Fitting a minibinder to a bacterial Xre family DNA binding protein

This site asks a binder to cover nonpolar surface while accommodating the polar groups around it. A phenylalanine, a leucine and an alanine sit among arginines, glutamines and histidines, with a proline-rich tail nearby. Burying the former can pay, but burying the latter without hydrogen-bond partners carries a cost.

The target is a bacterial Xre family DNA binding protein, or possibly one domain of it: MPGKIGNHIRQLRFAHGQMTQEALAQAVGITRQTVIALEAERYAPSLDLALRLAAEFGIGVDRVFFRRDADGMPPAPLPTEPTT

The starting binder has 75 residues and three helices: DEEVTPEELREFREFLLQDLRAIARHSGSPEAYERFIRWLENARERIPDEELRAIVQEVIDRARRELEEARRRAQ

Backbone model:
Amino acid sequence: MPGKIGNHIRQLRFAHGQMTQEALAQAVGITRQTVIALEAERYAPSLDLALRLAAEFGIGVDRVFFRRDADGMPPAPLPTEPTT
Amino acid sequence: DEEVTPEELREFREFLLQDLRAIARHSGSPEAYERFIRWLENARERIPDEELRAIVQEVIDRARRELEEARRRAQ
């Protein structure tokens, strides 16, 4: 079963100068393979890792990760603003 | 593969538009739009891919129009 946690990691890397998967991995202290797995939604991060990723992008964790509704579709947008 | 696919472009555009719509629903204040526009402008300067940059510019232009509407409401 695919993971129920979706993310915007790829889009956020693009917005941050098209940051490479390797650069993101180094910034948050994980392997490039783990970044690949996160982007493929095959790995649900710990809360600590999710918060570190959000901090790297300077936005709330709810802008990076979200729960998918049935069939893996993203939910309606949450009421958030770019923070920090 | 470093090539940006059409699906990735569409997802990036929707990601930015979702954030813009969230601002409108929550506060709709000039300050919120100004902060978002500054974030977008910084991102655009850093993005090497022209198609991704064009998407960011499209969202900036829309956000600027919404900012002007917000300023009129605040008067």

Every structure and outcome here is computed, and none has been confirmed by experiment. Each step mutates the best design so far, the incumbent, and is compared with it. Residues belong to the binder unless marked as the target's.

Step 1 is I23V, in helix 1, where the isoleucine only grazes target T80. Predicted binding is much weaker. The variant has no reliable placement on the target, and so faint an original contact does not explain why losing one carbon costs this much.

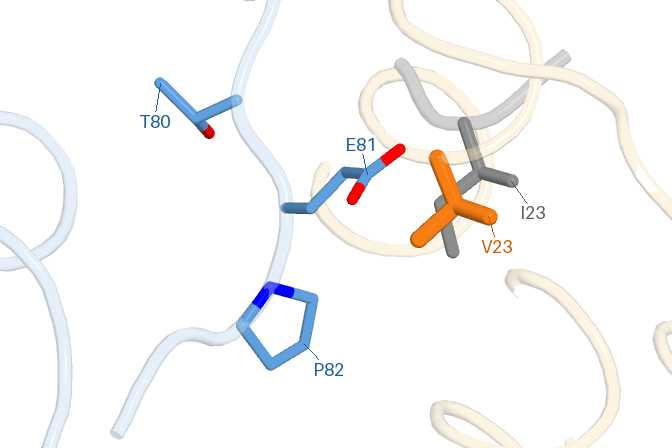
I23V near target T80, E81 and P82, overlaid on the incumbent's pose, with the old side chain gray, the new one orange and target residues blue. Only one of the repeated predictions is pictured each time, with dashes for its possible hydrogen bonds; a bond that most other predictions lack is treated as absent in the text.

Step 2 is E11Q+F15L+I47E. In helix 1, E11 hydrogen-bonds to target Q11, and F15 rests against target H8, Q11, L12 and R63. I47, in the loop after helix 2, covers target F14 and Q18. The modelled interface deteriorates sharply, leaving no dependable pose. Shrinking one hydrophobic contact and charging another could each be responsible.

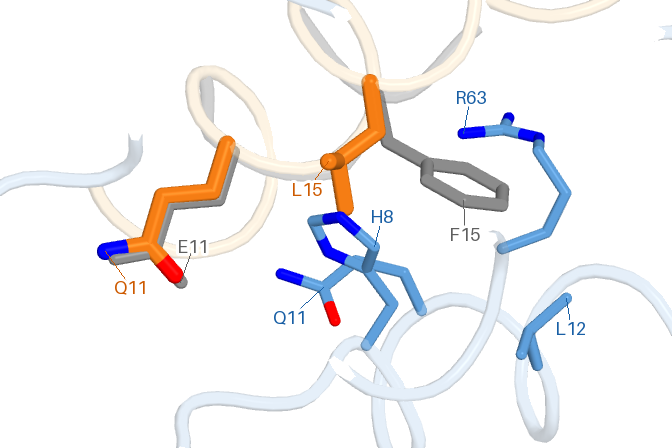
F15L and E11Q beside target H8, Q11, L12 and R63, overlaid on the incumbent's pose.

Step 3, H26W, replaces a helix 1 histidine lying against target P79. Predicted binding is essentially unchanged, and the incumbent stays. Tryptophan meets the same proline, so its larger ring appears to find nothing more to cover.

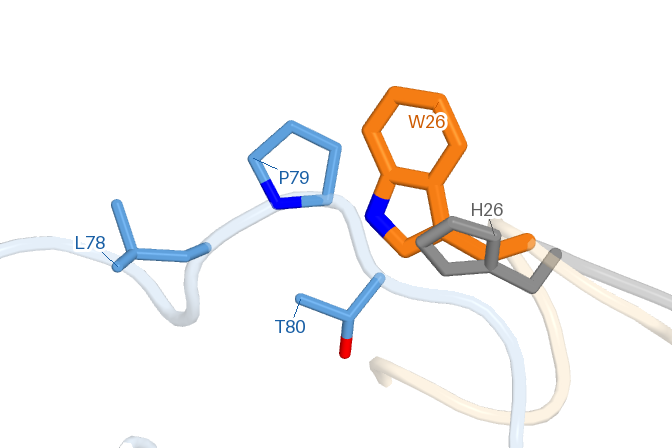
H26W with target L78, P79 and T80.

Step 4 combines F15L+H26L+L52N. F15 lies by target H8, Q11, L12 and R63, H26 by target P79, and L52 of helix 3 by target F14 and Q18. Predicted binding falls steeply, and the binder cannot be placed with confidence. F15L recurs from step 2, but a polar asparagine replacing leucine beside the target's phenylalanine is just as plausible a cause.

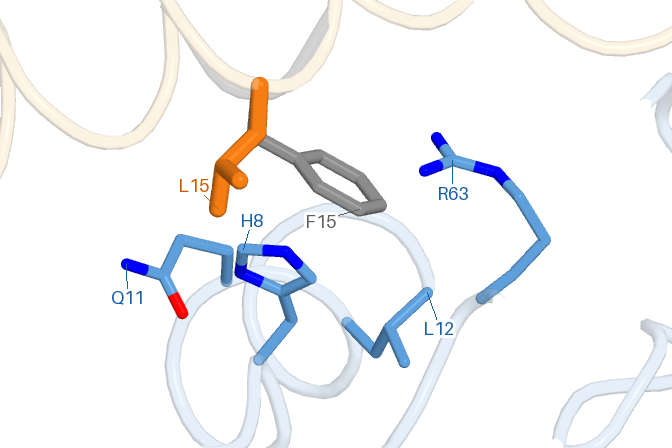
F15L among target H8, Q11, L12 and R63, overlaid on the incumbent's pose.

Step 5 is D19Q, at a helix 1 aspartate that forms a salt bridge with target R63. The modelled interface improves, and D19Q enters the incumbent. Glutamine leans on target L78 and hydrogen-bonds to its backbone. The pose shifts: F36 reaches target T80, while F15, Q18 and H26 lose target L12, P77 and P79, respectively. The longer, neutral side chain probably suits the tail because its amide can donate a hydrogen bond, which a charged aspartate cannot.

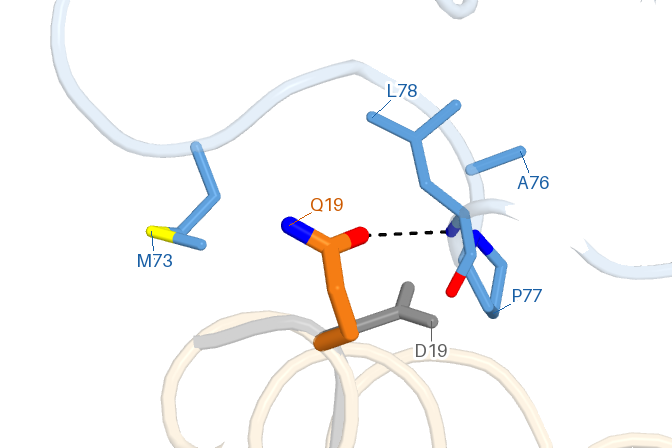
D19Q with target M73, A76, P77 and L78, the old binder overlaid on the new pose.

Step 6 is E11D+A22G+R35A. In the current pose E11 pairs with target R10, A22 touches target P77, and R35 of helix 2 lies along target T80 and E81. The modelled interface holds about level, and the mutations are not kept. The shorter residues merely brush target Q11, P77 and P82, respectively, and F36 leaves target T80. These contacts seem dispensable, unless opposing effects cancel.

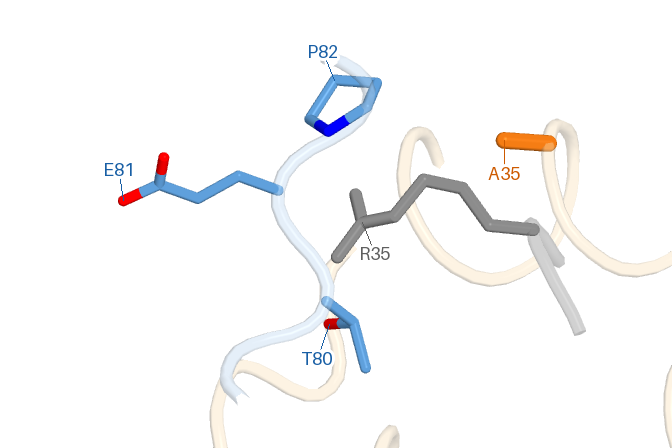
R35A near target T80, E81 and P82.

Step 7 brings E8M+I23L+I47N. E8, in helix 1, makes a salt bridge to target R10 and touches target F14. I23 meets target P77, and I47 covers target F14 and Q18. Predicted binding is far weaker. Methionine retains only target F14, leucine has no stable partner, and asparagine hydrogen-bonds to the backbone of target F14. W39 gains target L12 and I59, but Q19 and F36 release the tail. Losing the charge pair and nonpolar cover likely outweighs the gains.

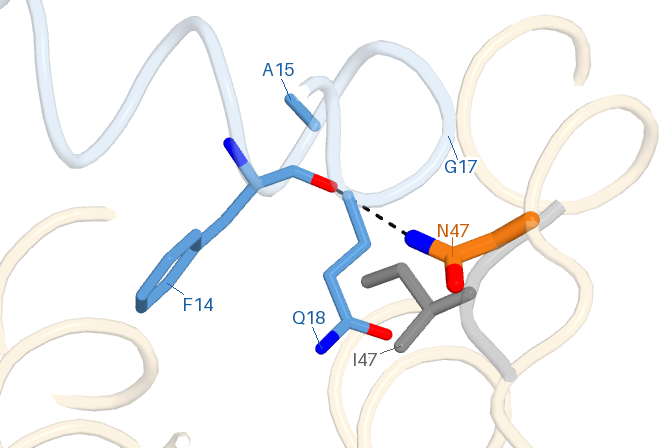
I47N beside target F14, A15, G17 and Q18.

Step 8 is V4Y+Q18W+D49L. V4, in the N-terminal loop, touches target F14, and binder Q18 touches target M73. The backbone of loop residue D49 hydrogen-bonds to target Q18. The modelled interface deteriorates badly, with no trustworthy pose. The large aromatics may crowd the site, or leucine may disturb the loop, but no contacts are available to decide.

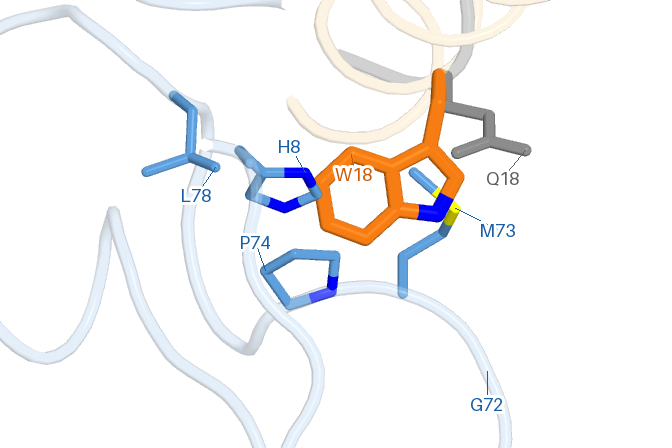
Binder Q18W near target H8, M73, P74 and L78, overlaid on the incumbent's pose.

Step 9, P48G, removes the loop proline that rests on target Q18. Predicted binding is weaker. Glycine makes a backbone hydrogen bond to that glutamine, but the pose shifts and F36 loses target T80. Proline's contact surface and rigidity are probably worth more than the new bond.

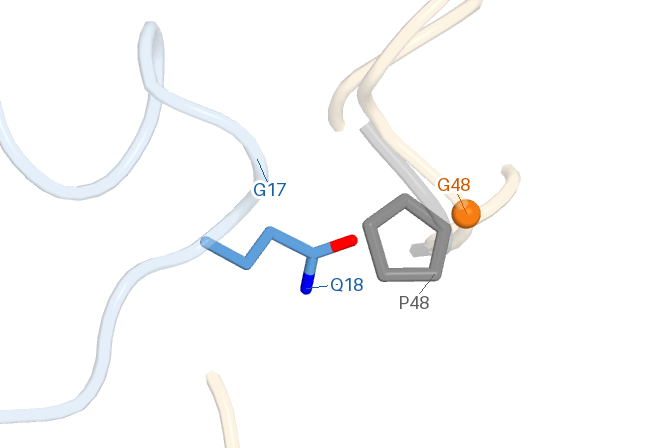
P48G next to target G17 and Q18.

Step 10 is E11L+Q19H+R46E. E11 pairs with target R10, Q19 holds the side chain and backbone of target L78, and R46 of helix 2 lies against target H16. The modelled interface deteriorates. Leucine skims target Q11, and glutamate skims target A15, H16 and G17. Histidine touches target P77 and L78 without the hydrogen bond. F15 regains target L12, but V4 loses target F14 and F36 loses target T80. Several small losses may be adding up.

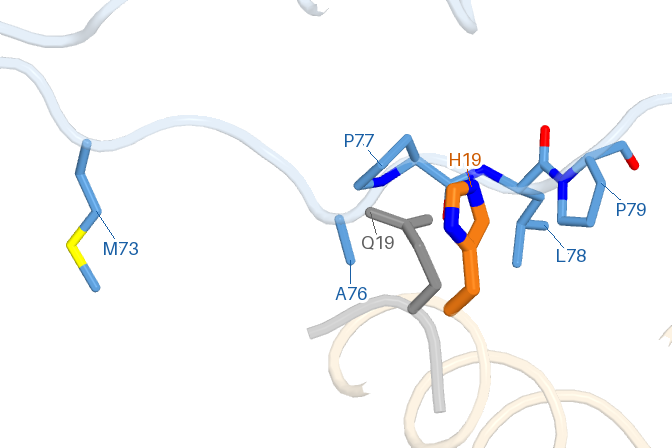
Q19H with target M73, A76, P77, L78 and P79.

Step 11 tries F15H+W39E+P48A. F15 contacts target H8, Q11 and L78, W39 of helix 2 covers target A15 and P79, and P48 rests on target Q18. Predicted binding drops heavily, and no credible pose emerges. Two hydrophobic rings turn polar and the loop loses its proline, so the blame cannot be assigned.

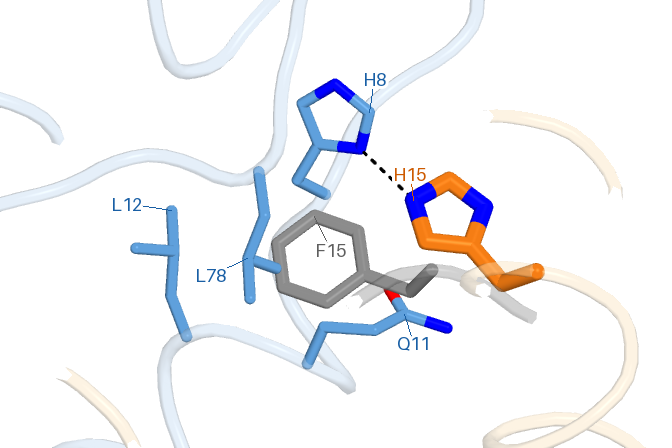
F15H among target H8, Q11, L12 and L78, overlaid on the incumbent's pose.

Step 12 is F12Y+I23M+R35Y. F12, in helix 1, sits against target Q11 and F14, I23 against target P77, and R35 against target T80 and E81. The result is a much poorer modelled interface, with the binder's placement uncertain. A buried hydroxyl at position 12 could be costly, though position 23 has also proved sensitive on its own.

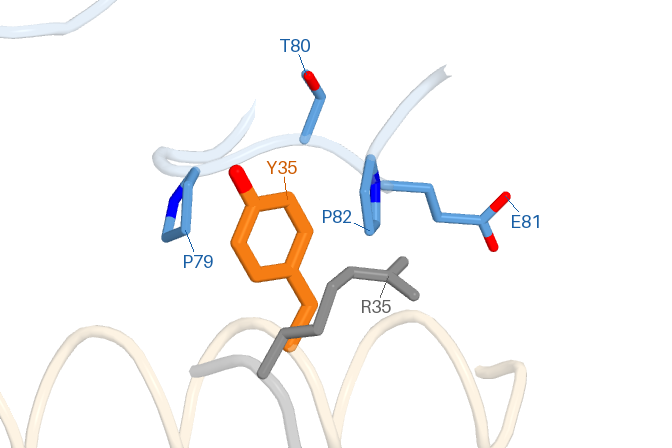
R35Y near target P79, T80, E81 and P82.

Step 13 is D1S+E2D+E8D. At the N-terminus, D1 has no consistent partner and E2 just reaches target T20, while E8 engages target R10 and F14. Predicted binding is stronger, and all three mutations are carried forward. The backbones of S1 and E3 hydrogen-bond to target R10. D2 forms a salt bridge with target R13, lies against target T20 and Q21, and hydrogen-bonds to the backbone of the latter. D8 preserves both partners of E8. F15 regains target L12, while E11 loses its salt bridge and F36 its tail contact. The gain plausibly comes from anchoring a loose terminus against the target's arginines, though no mutation is isolated.

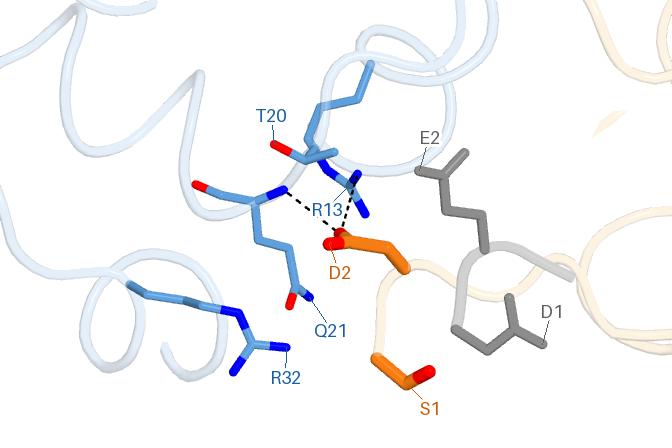
E2D and D1S with target R13, T20, Q21 and R32, the old binder overlaid on the new pose.

Step 14 is R35Y+A43L+I47T. R35 touches target T80, A43 of helix 2 faces target A15, and I47 covers target F14 and Q18. The modelled interface deteriorates greatly. Tyrosine moves to target E81 and P82, leucine still meets target A15, and threonine hardly reaches the isoleucine's partners. Thinner cover on target F14 is a likely contributor, and leucine may be too long for its place.

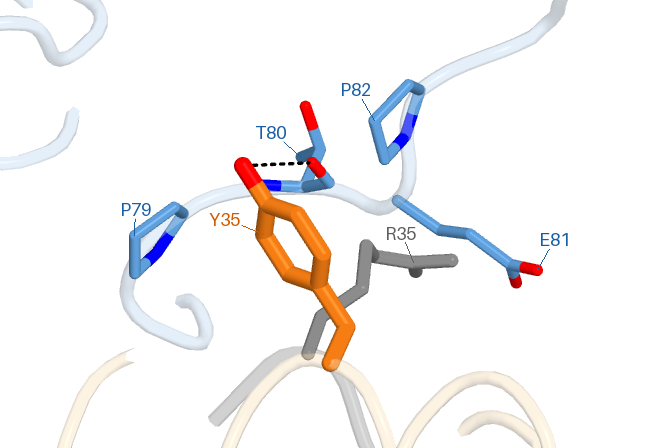
R35Y alongside target P79, T80, E81 and P82.

Step 15 is D8K+E11V+F12L. D8 pairs with target R10 and touches target F14, E11 grazes target Q11, and F12 spans target Q11, F14 and A15. Predicted binding weakens by a wide margin. In a different pose, lysine only brushes target F14, valine meets target Q11 and F14, and leucine holds nothing steadily. A positive charge facing arginine and the missing aromatic ring are both likely costs.

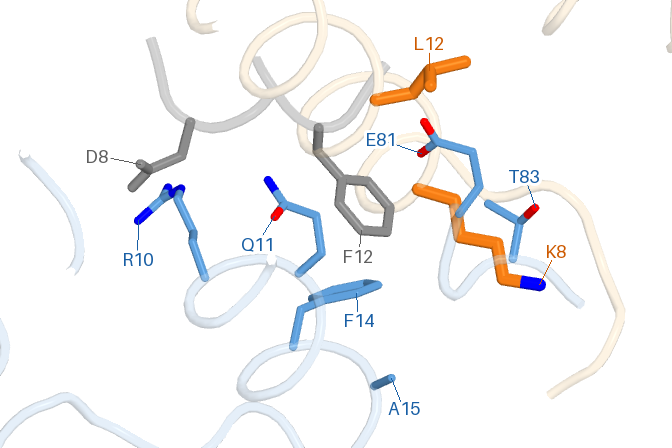
F12L and D8K with target R10, Q11, F14 and A15.

Step 16 is F15W+W39R+A43V. F15 contacts target H8, Q11, L12 and L78, while W39 and A43 both touch target A15. The modelled interface improves, and this variant becomes the incumbent. The pose shifts, and A22 leaves target P77. W15 keeps target H8, Q11 and L12 and trades target L78 for A15. V43 also meets that alanine, whereas R39 has no lasting target contact. The larger ring and the valine may take over the surface W39 covered, but their separate contributions are unknown.

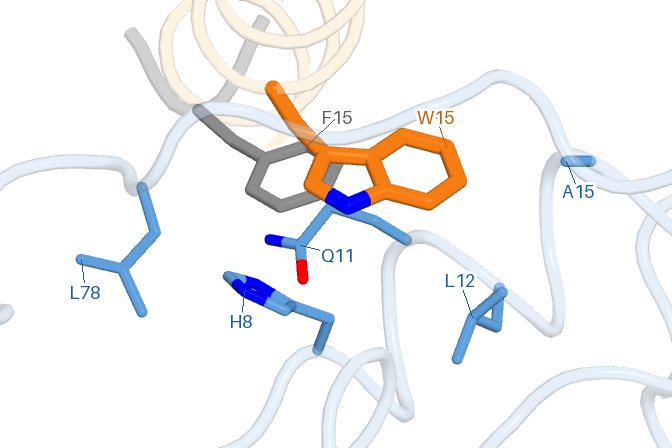
F15W among target H8, Q11, L12, A15 and L78.

The best design overall carries D1S+E2D+E8D+F15W+D19Q+W39R+A43V. Its interface is confidently modelled, and its predicted binding is much stronger than that of the start.

Its sequence is: SDEVTPEDLREFREWLLQQLRAIARHSGSPEAYERFIRRLENVRERIPDEELRAIVQEVIDRARRELEEARRRAQ

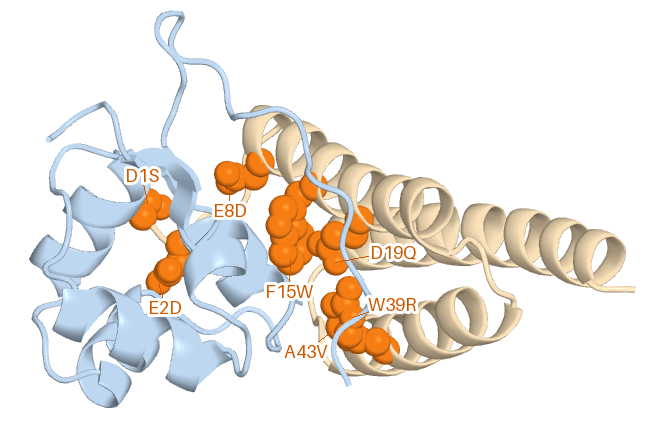
The whole final complex, with the target pale blue, the binder pale orange and side chains that differ from the start as orange spheres.

The predictions favor nonpolar cover over the target helix carrying F14 and A15. Binder V4, F12, I47 and L52 surround target F14, a large aromatic at position 15 spans target H8, Q11, L12 and A15, and a compact hydrophobe at 43 faces that alanine. At the edges, they favor aspartates at 2 and 8 opposite target R13 and R10, an N-terminal backbone bonded to target R10, and P48 with the backbone of D49 at target Q18. The target's tail appears secondary: glutamine at 19 helps when introduced, yet the final interface does not rely on tail contacts.

The predictions disfavor shortening I23 to valine and replacing P48 with glycine, each tested alone. On evidence from combined mutations, they also argue against polar residues at 47 or 52, smaller side chains at 12 or 15, and removing or reversing the negative charge at 8.